Scientist: The target is cytidine deaminase, in a sequence from leotiomyceta that may be one domain of the protein, and the binder is a nanobody of 114 residues. Residues are numbered sequentially along each chain, so the nanobody numbers follow no antibody scheme.
Target sequence: MPAADNQGDLIHGLTVTEVDALSKGPYSQFRVGAAILIHPSSSSSASSAPEIILGANVENAAYPVGTCAERVAVGTAVTTFGYGRGDIKAVGVATDLADQYCSPCGMCRQFLREFLELDTPIFMHTRDGKYEVKTMGELLPMSFGPDVLPPPEQLLAQRKEHENNGTKA
Starting nanobody: QVQLVESGGGLVQAGGSLRLSCAASGSISNAIFIGWYRQAPGKQRELVAAIIGNGEAGYADSVKGRFTLSRDNAKNTVYLQMNSLKPEDTAVYYCNVILDDDYWGQGTQVTVSS

This is the structural model for those sequences.
Amino acid sequence: MPAADNQGDLIHGLTVTEVDALSKGPYSQFRVGAAILIHPSSSSSASSAPEIILGANVENAAYPVGTCAERVAVGTAVTTFGYGRGDIKAVGVATDLADQYCSPCGMCRQFLREFLELDTPIFMHTRDGKYEVKTMGELLPMSFGPDVLPPPEQLLAQRKEHENNGTKA
Amino acid sequence: QVQLVESGGGLVQAGGSLRLSCAASGSISNAIFIGWYRQAPGKQRELVAAIIGNGEAGYADSVKGRFTLSRDNAKNTVYLQMNSLKPEDTAVYYCNVILDDDYWGQGTQVTVSS
Repeated sequence: MPAADNQGDLIHGLTVTEVDALSKGPYSQFRVGAAILIHPSSSSSASSAPEIILGANVENAAYPVGTCAERVAVGTAVTTFGYGRGDIKAVGVATDLADQYCSPCGMCRQFLREFLELDTPIFMHTRDGKYEVKTMGELLPMSFGPDVLPPPEQLLAQRKEHENNGTKA
Repeated sequence: QVQLVESGGGLVQAGGSLRLSCAASGSISNAIFIGWYRQAPGKQRELVAAIIGNGEAGYADSVKGRFTLSRDNAKNTVYLQMNSLKPEDTAVYYCNVILDDDYWGQGTQVTVSS
């Protein structure tokens, strides 16, 4: 999809036309696009150049089975390009509705939590190019994520220390 | 290679204003991302304000209505106007610009006293 040849002041490089063309949503007529700004860390890739990876929602007749645009975009980043946590600088989501900001749904917020740092900005756009920005941490406060649990070795050490210090039986 | 140099930080009383500047050694006209982050001691770095592409600035909830991010492409400079400053705004402020690579400034200290 030739998103790059129609760049302007876009939602991570998406216009309303590109969102519509990317979305294959025969059921809801609600079209959503996503763009991920990648800046690979020096340890995760030989390339250091920034790039934009696009996604669009994939609907299903069983609506809960559908895949949100941002999950498609991140899935592409991970599976096609080999990017991971630490490589994603910003996320944009957009809709073809003029007066509504497109924000990630709850499942997508938890999905993004795996791959985004807490201070990663998420730009939520309307069709008219207006947006609000919130960070991953603001959209999913006190969230469970990969950095919440200590490593298994640390957990085992904490249990041994507790057993040694305590009067437990 | 682009260098970013922040200036304009300092000590200010609560309710006061400061304007931070981030001077780039090269063109920022084609920046994909322009942002300001801050980090207070013992806290995680947090986004303050950002522009993606040529869009309007977006702001973290904690600074919305008080801070204004702007850019002057002719001077290759990014600004953060900070009004109605509070002690909780005390932090090192970092300028970030993504062009052909991810560029960061060294940071400038802002201290807001009661």
Where does the nanobody sit?

Colleague: On a mixed patch. Target residues Leu37, Pro50, Pro121, Phe123 and Tyr131 offer greasy or aromatic surface, while Asp9, Lys89, Asp119, Glu132 and Lys134 bring charge. From the binder, CDR1 contributes Ile32 and Phe33, CDR2 lies near Phe123 and Tyr131, and CDR3 reaches Pro50, Lys89 and His39. Framework residues add salt bridges: Arg45 to target Asp119, Asp61 to Lys134 and Lys64 to Glu132. All of this, structures and outcomes alike, is computed; no assay stands behind any of it.

Scientist: Start with Glu56 to Asp, in CDR2. Does predicted binding to the target drop?

Colleague: No, it is predicted to climb, and this mutant becomes the working design. Glu56 makes a hydrogen bond to target Tyr131 through its backbone, and Asp56 keeps it. The mutation shortens the side chain but preserves its negative charge. The only other listed change is that binder Ile52 loses its packing on target His12, which doesn't explain a gain. The cause stays open.

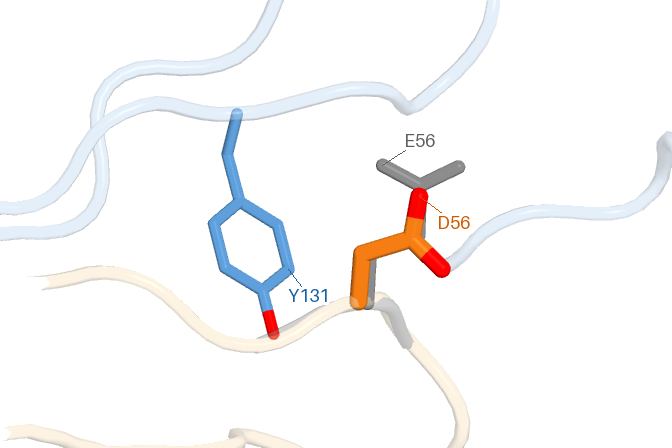
Close-up of Glu56 to Asp, with the old side chain in gray, the new one in orange and target residue Tyr131 in blue. Here and below, any dashes link polar atoms that lie close in one sampled model; the text counts only contacts that most of the models share.

Scientist: Next, Ile52 to Leu, also in CDR2. True or false: this mutant is predicted to outperform the working design.

Colleague: False; it is predicted to do far worse, so the working design stays. Ile52 packs on target Ile11, Phe123 and Tyr131, and its backbone hydrogen-bonds to Tyr131. With Leu52 the model finds no placement it trusts, so no new contacts can be read. Leucine is as greasy as isoleucine and about the same size, so lost hydrophobicity can't be the reason. At most, one can infer that this spot is sensitive to side-chain shape.

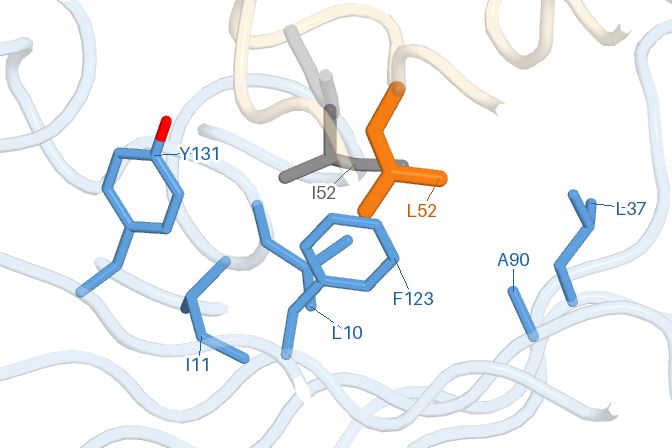
Close-up of Ile52 to Leu, with target residues Leu10, Ile11, Leu37, Ala90, Phe123 and Tyr131.

Scientist: Now a double mutant in CDR2: Ile51 to Glu with Gly55 to Ile. A better or a worse binder?

Colleague: A worse one, by prediction, and it is set aside. In the working design both residues touch the target only lightly, Ile51 at Phe123 and Tyr131, Gly55 at Tyr131. Glu51 ends up with no lasting contact, while Ile55 packs on target Leu10 and Ile11. Nearby, binder Ile52 loses its packing on Tyr131 and its backbone hydrogen bond there, and Asp101 loses its hydrogen bond to His39. Phe33 gains Leu37 and Ile98 gains Pro40, but Asp61 now sits near the like-charged Glu132. The new grease at 55 may not repay those losses; which mutation does the harm can't be told.

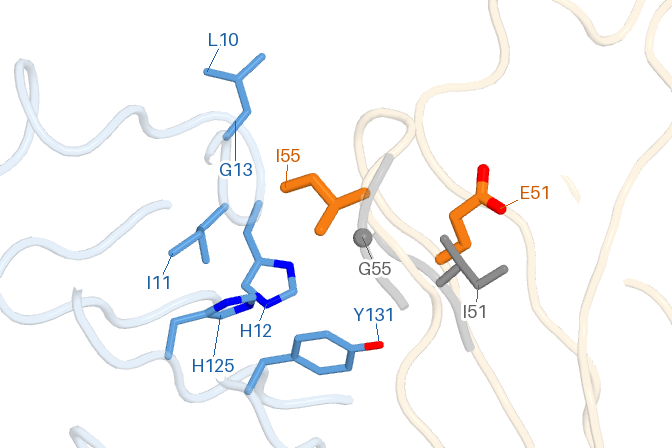
Close-up of Ile51 to Glu and Gly55 to Ile, with target residues Leu10, Ile11, His12, Gly13, His125 and Tyr131.

Scientist: Turn to CDR3 and Ile98 to Lys. Does predicted binding drop?

Colleague: Yes, by a large margin, and the working design is unchanged. Ile98 packs on target Pro50 and Lys89. For Lys98 the model offers no reliable placement. A plausible reason is that a charged side chain replaces a greasy one beside a proline, and its positive charge would lie near that of Lys89.

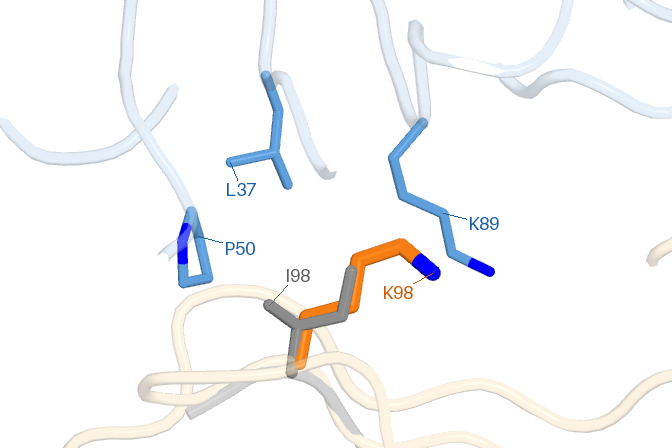
Close-up of Ile98 to Lys, the mutant laid onto the earlier design's pose, with target residues Leu37, Pro50 and Lys89.

Scientist: Gly58 to Tyr, at the far end of CDR2. True or false: it is predicted to beat the working design.

Colleague: False; it is predicted to fall far behind, and Gly58 stays. That glycine only grazes target Tyr131 and Val133. Tyrosine could in principle stack on an aromatic neighbor, yet the modelled complex can't be placed with any certainty. The likely problem is bulk: a large ring where there was no side chain at all.

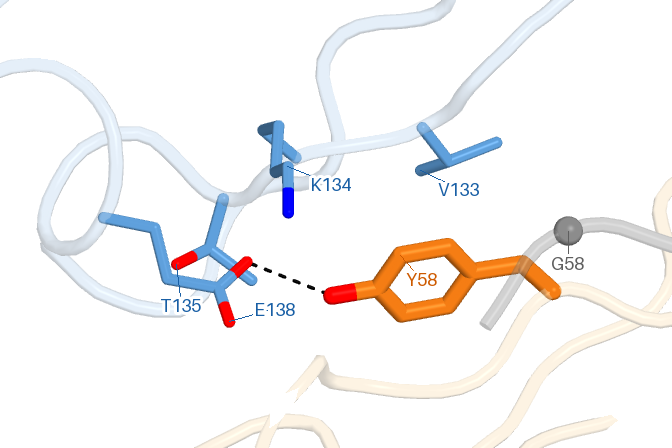
Close-up of Gly58 to Tyr, with target residues Val133, Lys134, Thr135 and Glu138.

Scientist: What about Gly55 to Met in CDR2 together with Asp102 to Tyr in CDR3? Better or worse?

Colleague: Much worse, according to the prediction, so neither is carried forward. Gly55 makes only slight contact with target Tyr131. Asp102 does more: it packs on His39 and hydrogen-bonds to it through its backbone. The mutant has no dependable pose to compare. Swapping an acid for a large aromatic ring may disturb the contact at His39, but the two mutations came together and the blame can't be divided.

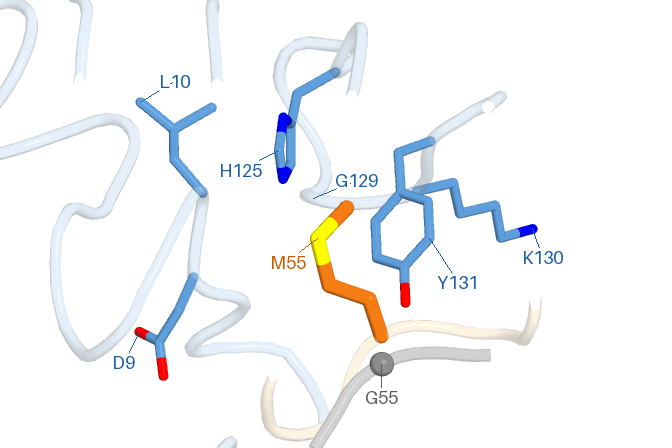
Close-up of Gly55 to Met, the mutant laid onto the earlier design's pose, with target residues Asp9, Leu10, His125, Gly129, Lys130 and Tyr131.

Scientist: Phe33 to Glu, in CDR1. Does predicted binding fall?

Colleague: Yes, heavily, and Phe33 is retained. Its ring packs on target Lys89, Pro121 and Phe123. Glu33 might have been expected to pair with Lys89, but the model settles on no clear binding mode. The inference is that a charged side chain can't replace an aromatic one against Pro121 and Phe123.

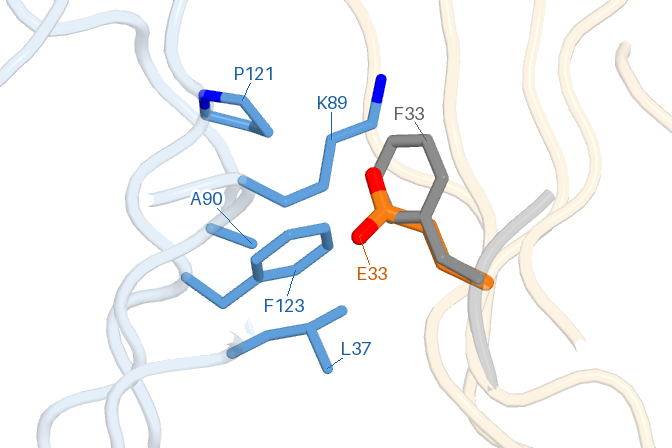
Close-up of Phe33 to Glu, the mutant laid onto the earlier design's pose, with target residues Leu37, Lys89, Ala90, Pro121 and Phe123.

Scientist: Another pair: Tyr59 to Arg in CDR2 and Ile98 to Asn in CDR3. True or false: the mutant is predicted to come out ahead.

Colleague: False; it is predicted to underperform, and the working design stands. Tyr59 only brushes target Val133, whereas Arg59 packs on Tyr131. Asn98 gives up Pro50 and Lys89 and packs on Pro40 instead. The whole pose shifts: binder Ile32 loses Pro50, and Lys64 loses its salt bridge with Glu132, though Asp61 also moves away from like-charged Glu138. Polar Asn98 probably suits the proline surface less well than isoleucine, but the pairing with Arg59 leaves that unproven.

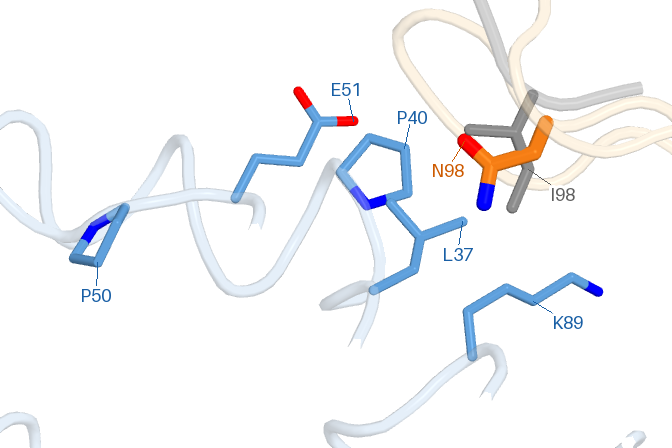
Close-up of Ile98 to Asn, with target residues Leu37, Pro40, Pro50, Glu51 and Lys89.

Scientist: Gly58 to Ala together with Ile98 to Leu. Would this make a better or a worse binder?

Colleague: A better one, the model predicts, and both mutations enter the working design. Ala58 now packs on target Tyr131 and Val133, which the glycine merely grazed. Leu98 keeps Pro50 and adds Leu37 and Pro40, while losing Lys89. Binder Asp102 picks up packing on Lys89 but drops its backbone hydrogen bond to His39. Two like-charge approaches also disappear, Asp61 to Glu138 and Lys64 to Lys134. More greasy contact at both positions fits the gain, though neither mutation can claim it alone.

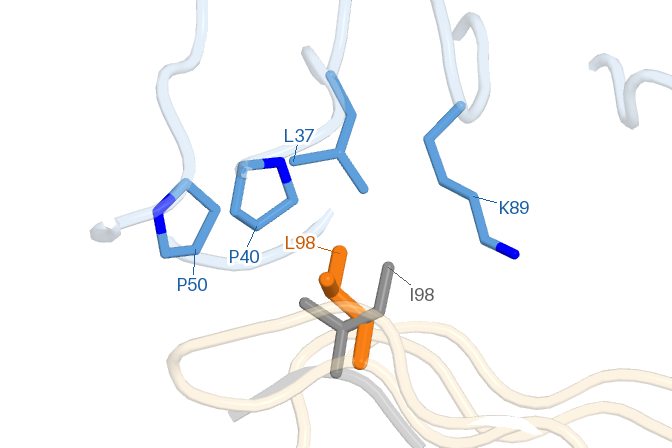
Close-up of Ile98 to Leu, with target residues Leu37, Pro40, Pro50 and Lys89.

Scientist: On that new background, Phe33 to Arg in CDR1 with Asn96 to His in CDR3. Does predicted binding drop?

Colleague: Yes, far down, so both original residues remain. Phe33 still packs on target Lys89, Pro121 and Phe123, and Asn96 hydrogen-bonds to Lys89. The model can't settle where the mutant sits. Arg33 would swap an aromatic ring for a positive charge close to Lys89, a likely handicap, but the share owed to His96 is unknown.

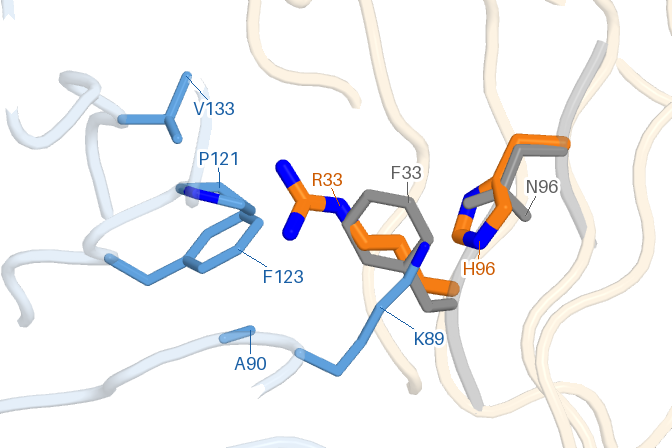
Close-up of Phe33 to Arg and Asn96 to His, the mutant laid onto the earlier design's pose, with target residues Lys89, Ala90, Pro121, Phe123 and Val133.

Scientist: Ile51 to Ser, in CDR2. True or false: it is predicted to outperform the working design.

Colleague: False; the two are predicted to tie, and Ile51 is kept. The isoleucine has only a marginal contact with target Tyr131, and Ser51 has the same. With so little resting on this side chain, trading grease for a small polar group probably costs little.

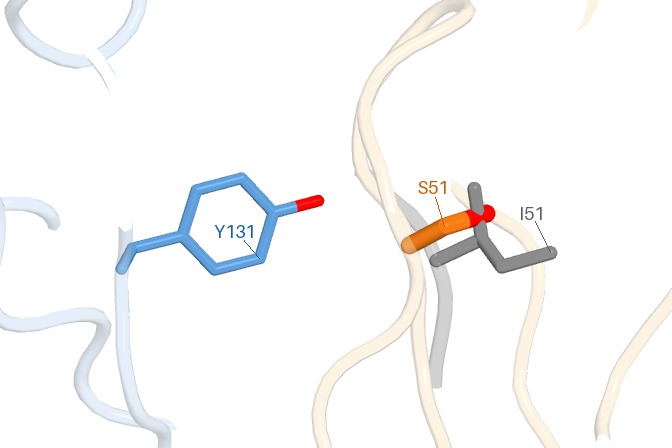
Close-up of Ile51 to Ser, with target residue Tyr131.

Scientist: Asp100 to Gly, in CDR3. Better or worse?

Colleague: Neither; it is predicted to stay comparable, and the mutation isn't adopted. Asp100 lies lightly against target Pro40, Ser48, Ala49 and Pro50, and Gly100 keeps only a faint touch on Pro40. Elsewhere, binder Ala58 gains packing on Glu132. The aspartate's side chain seems to contribute little here.

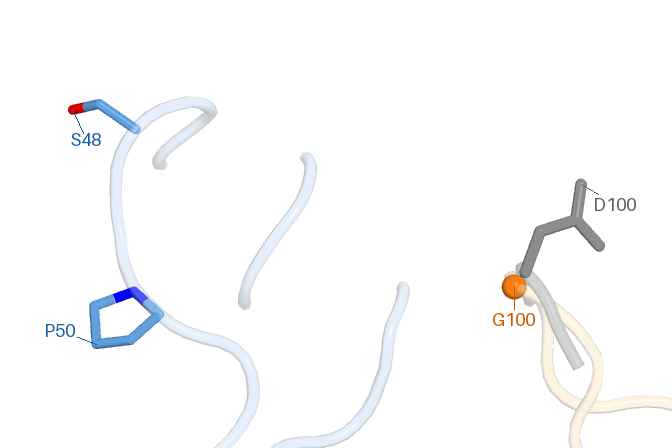
Close-up of Asp100 to Gly, with target residues Ser48 and Pro50.

Scientist: Back to CDR2, with Ile52 to Trp. Does predicted binding drop?

Colleague: Yes, very markedly, and Ile52 stays. In the current working design it packs on target Phe123 and keeps its backbone hydrogen bond to Tyr131. Trp52 leaves the model without a trustworthy pose. Its bulk may be too much, but the similarly sized Leu52 also fared far worse, so size can't be the whole story; the shape of isoleucine seems to matter.

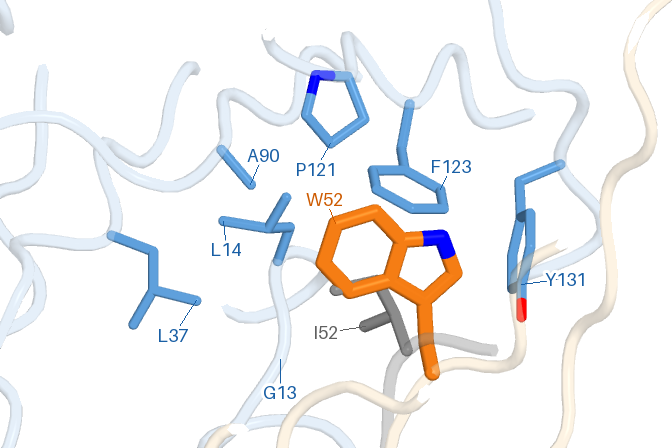
Close-up of Ile52 to Trp, the mutant laid onto the earlier design's pose, with target residues Gly13, Leu14, Leu37, Ala90, Pro121, Phe123 and Tyr131.

Scientist: Asp102 to Thr, in CDR3. True or false: it is predicted to improve on the working design.

Colleague: False; it is predicted to be far weaker, and Asp102 remains. That aspartate forms a salt bridge with target Lys89, packs on it, and hydrogen-bonds to His39. For Thr102 no pose is firm enough to interpret. Threonine is polar but uncharged, so loss of the salt bridge is the likeliest reason.

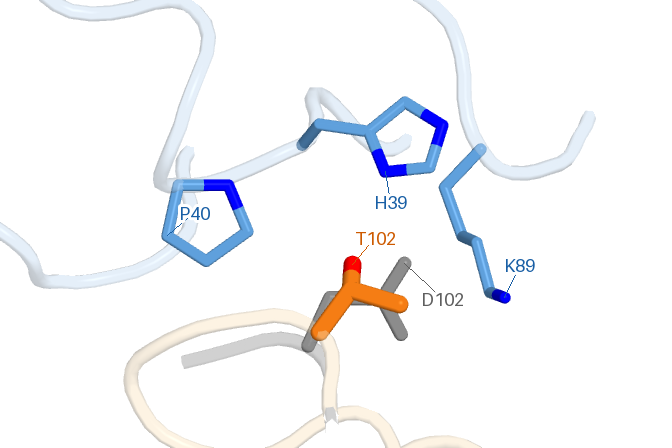
Close-up of Asp102 to Thr, the mutant laid onto the earlier design's pose, with target residues His39, Pro40 and Lys89.

Scientist: Asp100 again, this time to Ile. A better or a worse binder?

Colleague: Much worse, by prediction, and the working design holds. The aspartate's light contacts with target Pro40, Ser48, Ala49 and Pro50 give no obvious cause, and the mutant's own pose is too uncertain to help. Since Gly100 tied, losing the negative charge isn't enough to explain it; the added greasy bulk is the likelier trouble.

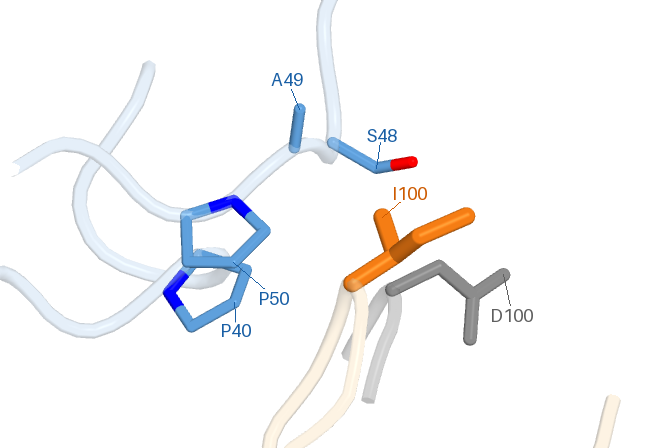
Close-up of Asp100 to Ile, the mutant laid onto the earlier design's pose, with target residues Pro40, Ser48, Ala49 and Pro50.

Scientist: Ile51 to Trp with Ala58 to Leu, both in CDR2. Does predicted binding drop?

Colleague: Yes, it drops, and neither mutation is kept. Trp51 finds no stable contact. Leu58 packs on target Phe123 and Tyr131 but gives up Val133. The pose shifts, and binder Phe33 loses both Pro121 and Phe123 while gaining Leu37. Tyr37 lets go of Asp119 as Arg45 packs there, and binder Ile32 gains target Ile52. The larger side chains may push Phe33 off its preferred surface, though which one is responsible can't be said.

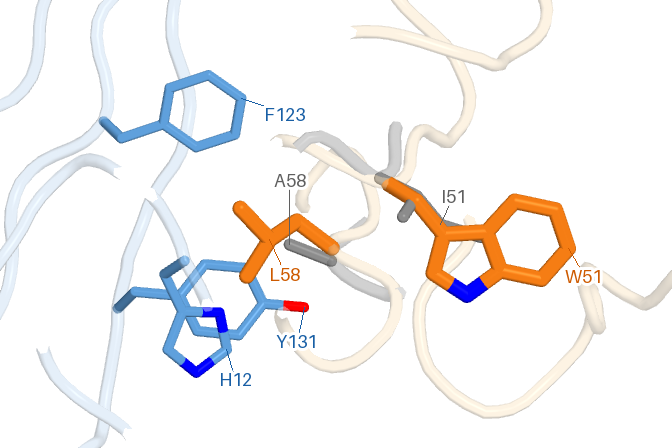
Close-up of Ile51 to Trp and Ala58 to Leu, the old binder laid onto the new pose, with target residues His12, Phe123 and Tyr131.

Scientist: Asn54 to Thr, in CDR2. True or false: it is predicted to outperform the working design.

Colleague: False; a tie is predicted, and Asn54 stays. It hydrogen-bonds to target Asp9, while Thr54 only skims that residue. The bond therefore appears to add little to predicted binding.

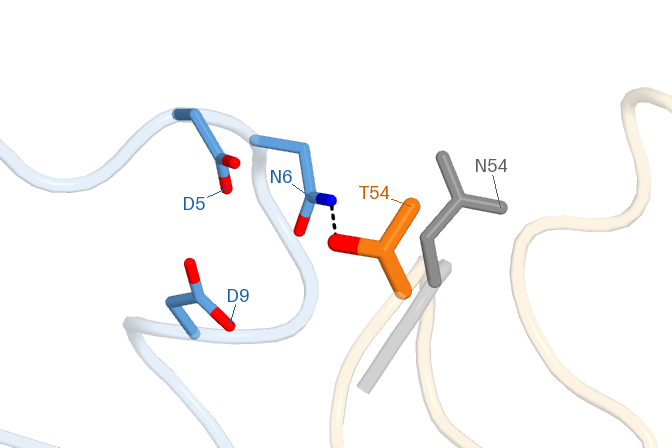
Close-up of Asn54 to Thr, the old binder laid onto the new pose, with target residues Asp5, Asn6 and Asp9.

Scientist: So which design is the best overall?

Colleague: The one carrying Glu56 to Asp, Gly58 to Ala and Ile98 to Leu. It is predicted to be far better than the starting nanobody, with moderate confidence in its modelled interface.
Best design: QVQLVESGGGLVQAGGSLRLSCAASGSISNAIFIGWYRQAPGKQRELVAAIIGNGDAAYADSVKGRFTLSRDNAKNTVYLQMNSLKPEDTAVYYCNVLLDDDYWGQGTQVTVSS

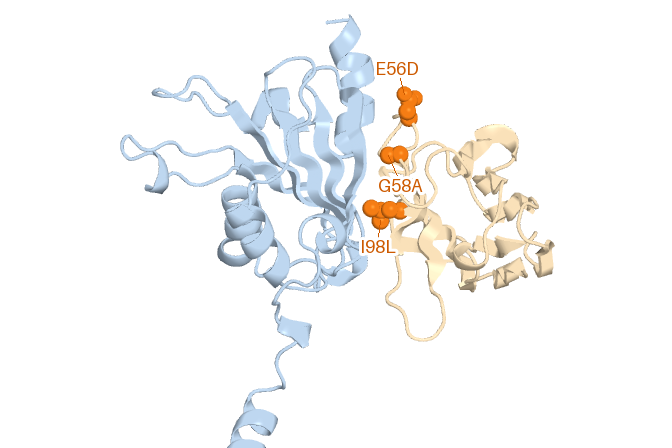
The whole complex, with the target in pale blue, the binder in pale orange and the side chains that differ from the start as orange spheres.

Scientist: What does this target want from a binder?

Colleague: The predictions favor an aromatic side chain at binder position 33, against target Pro121 and Phe123; Glu failed there alone, and Arg failed alongside a second mutation. They favor isoleucine at 52, where both Leu and Trp did far worse. At 98 they favor a greasy residue facing Leu37, Pro40 and Pro50: Lys fared badly alone, Asn did worse in a pair, and Leu arrived in a winning pair. At 102 they favor an acid that can pair with Lys89.

Position 58 seems to want something small. Tyr was far worse alone, and Ala came in with Leu98, so its own share is unsettled; Leu there did worse, but in company with Trp51. Asp at 56 is favored over Glu, for reasons the contacts don't reveal. Positions 51, 54 and 100 look more forgiving, since Ser51, Thr54 and Gly100 all tied, yet Ile100 shows that tolerance has limits. What to avoid, then, is charge in the greasy contacts at 33 and 98, bulk at 58, and loss of the acid at 102.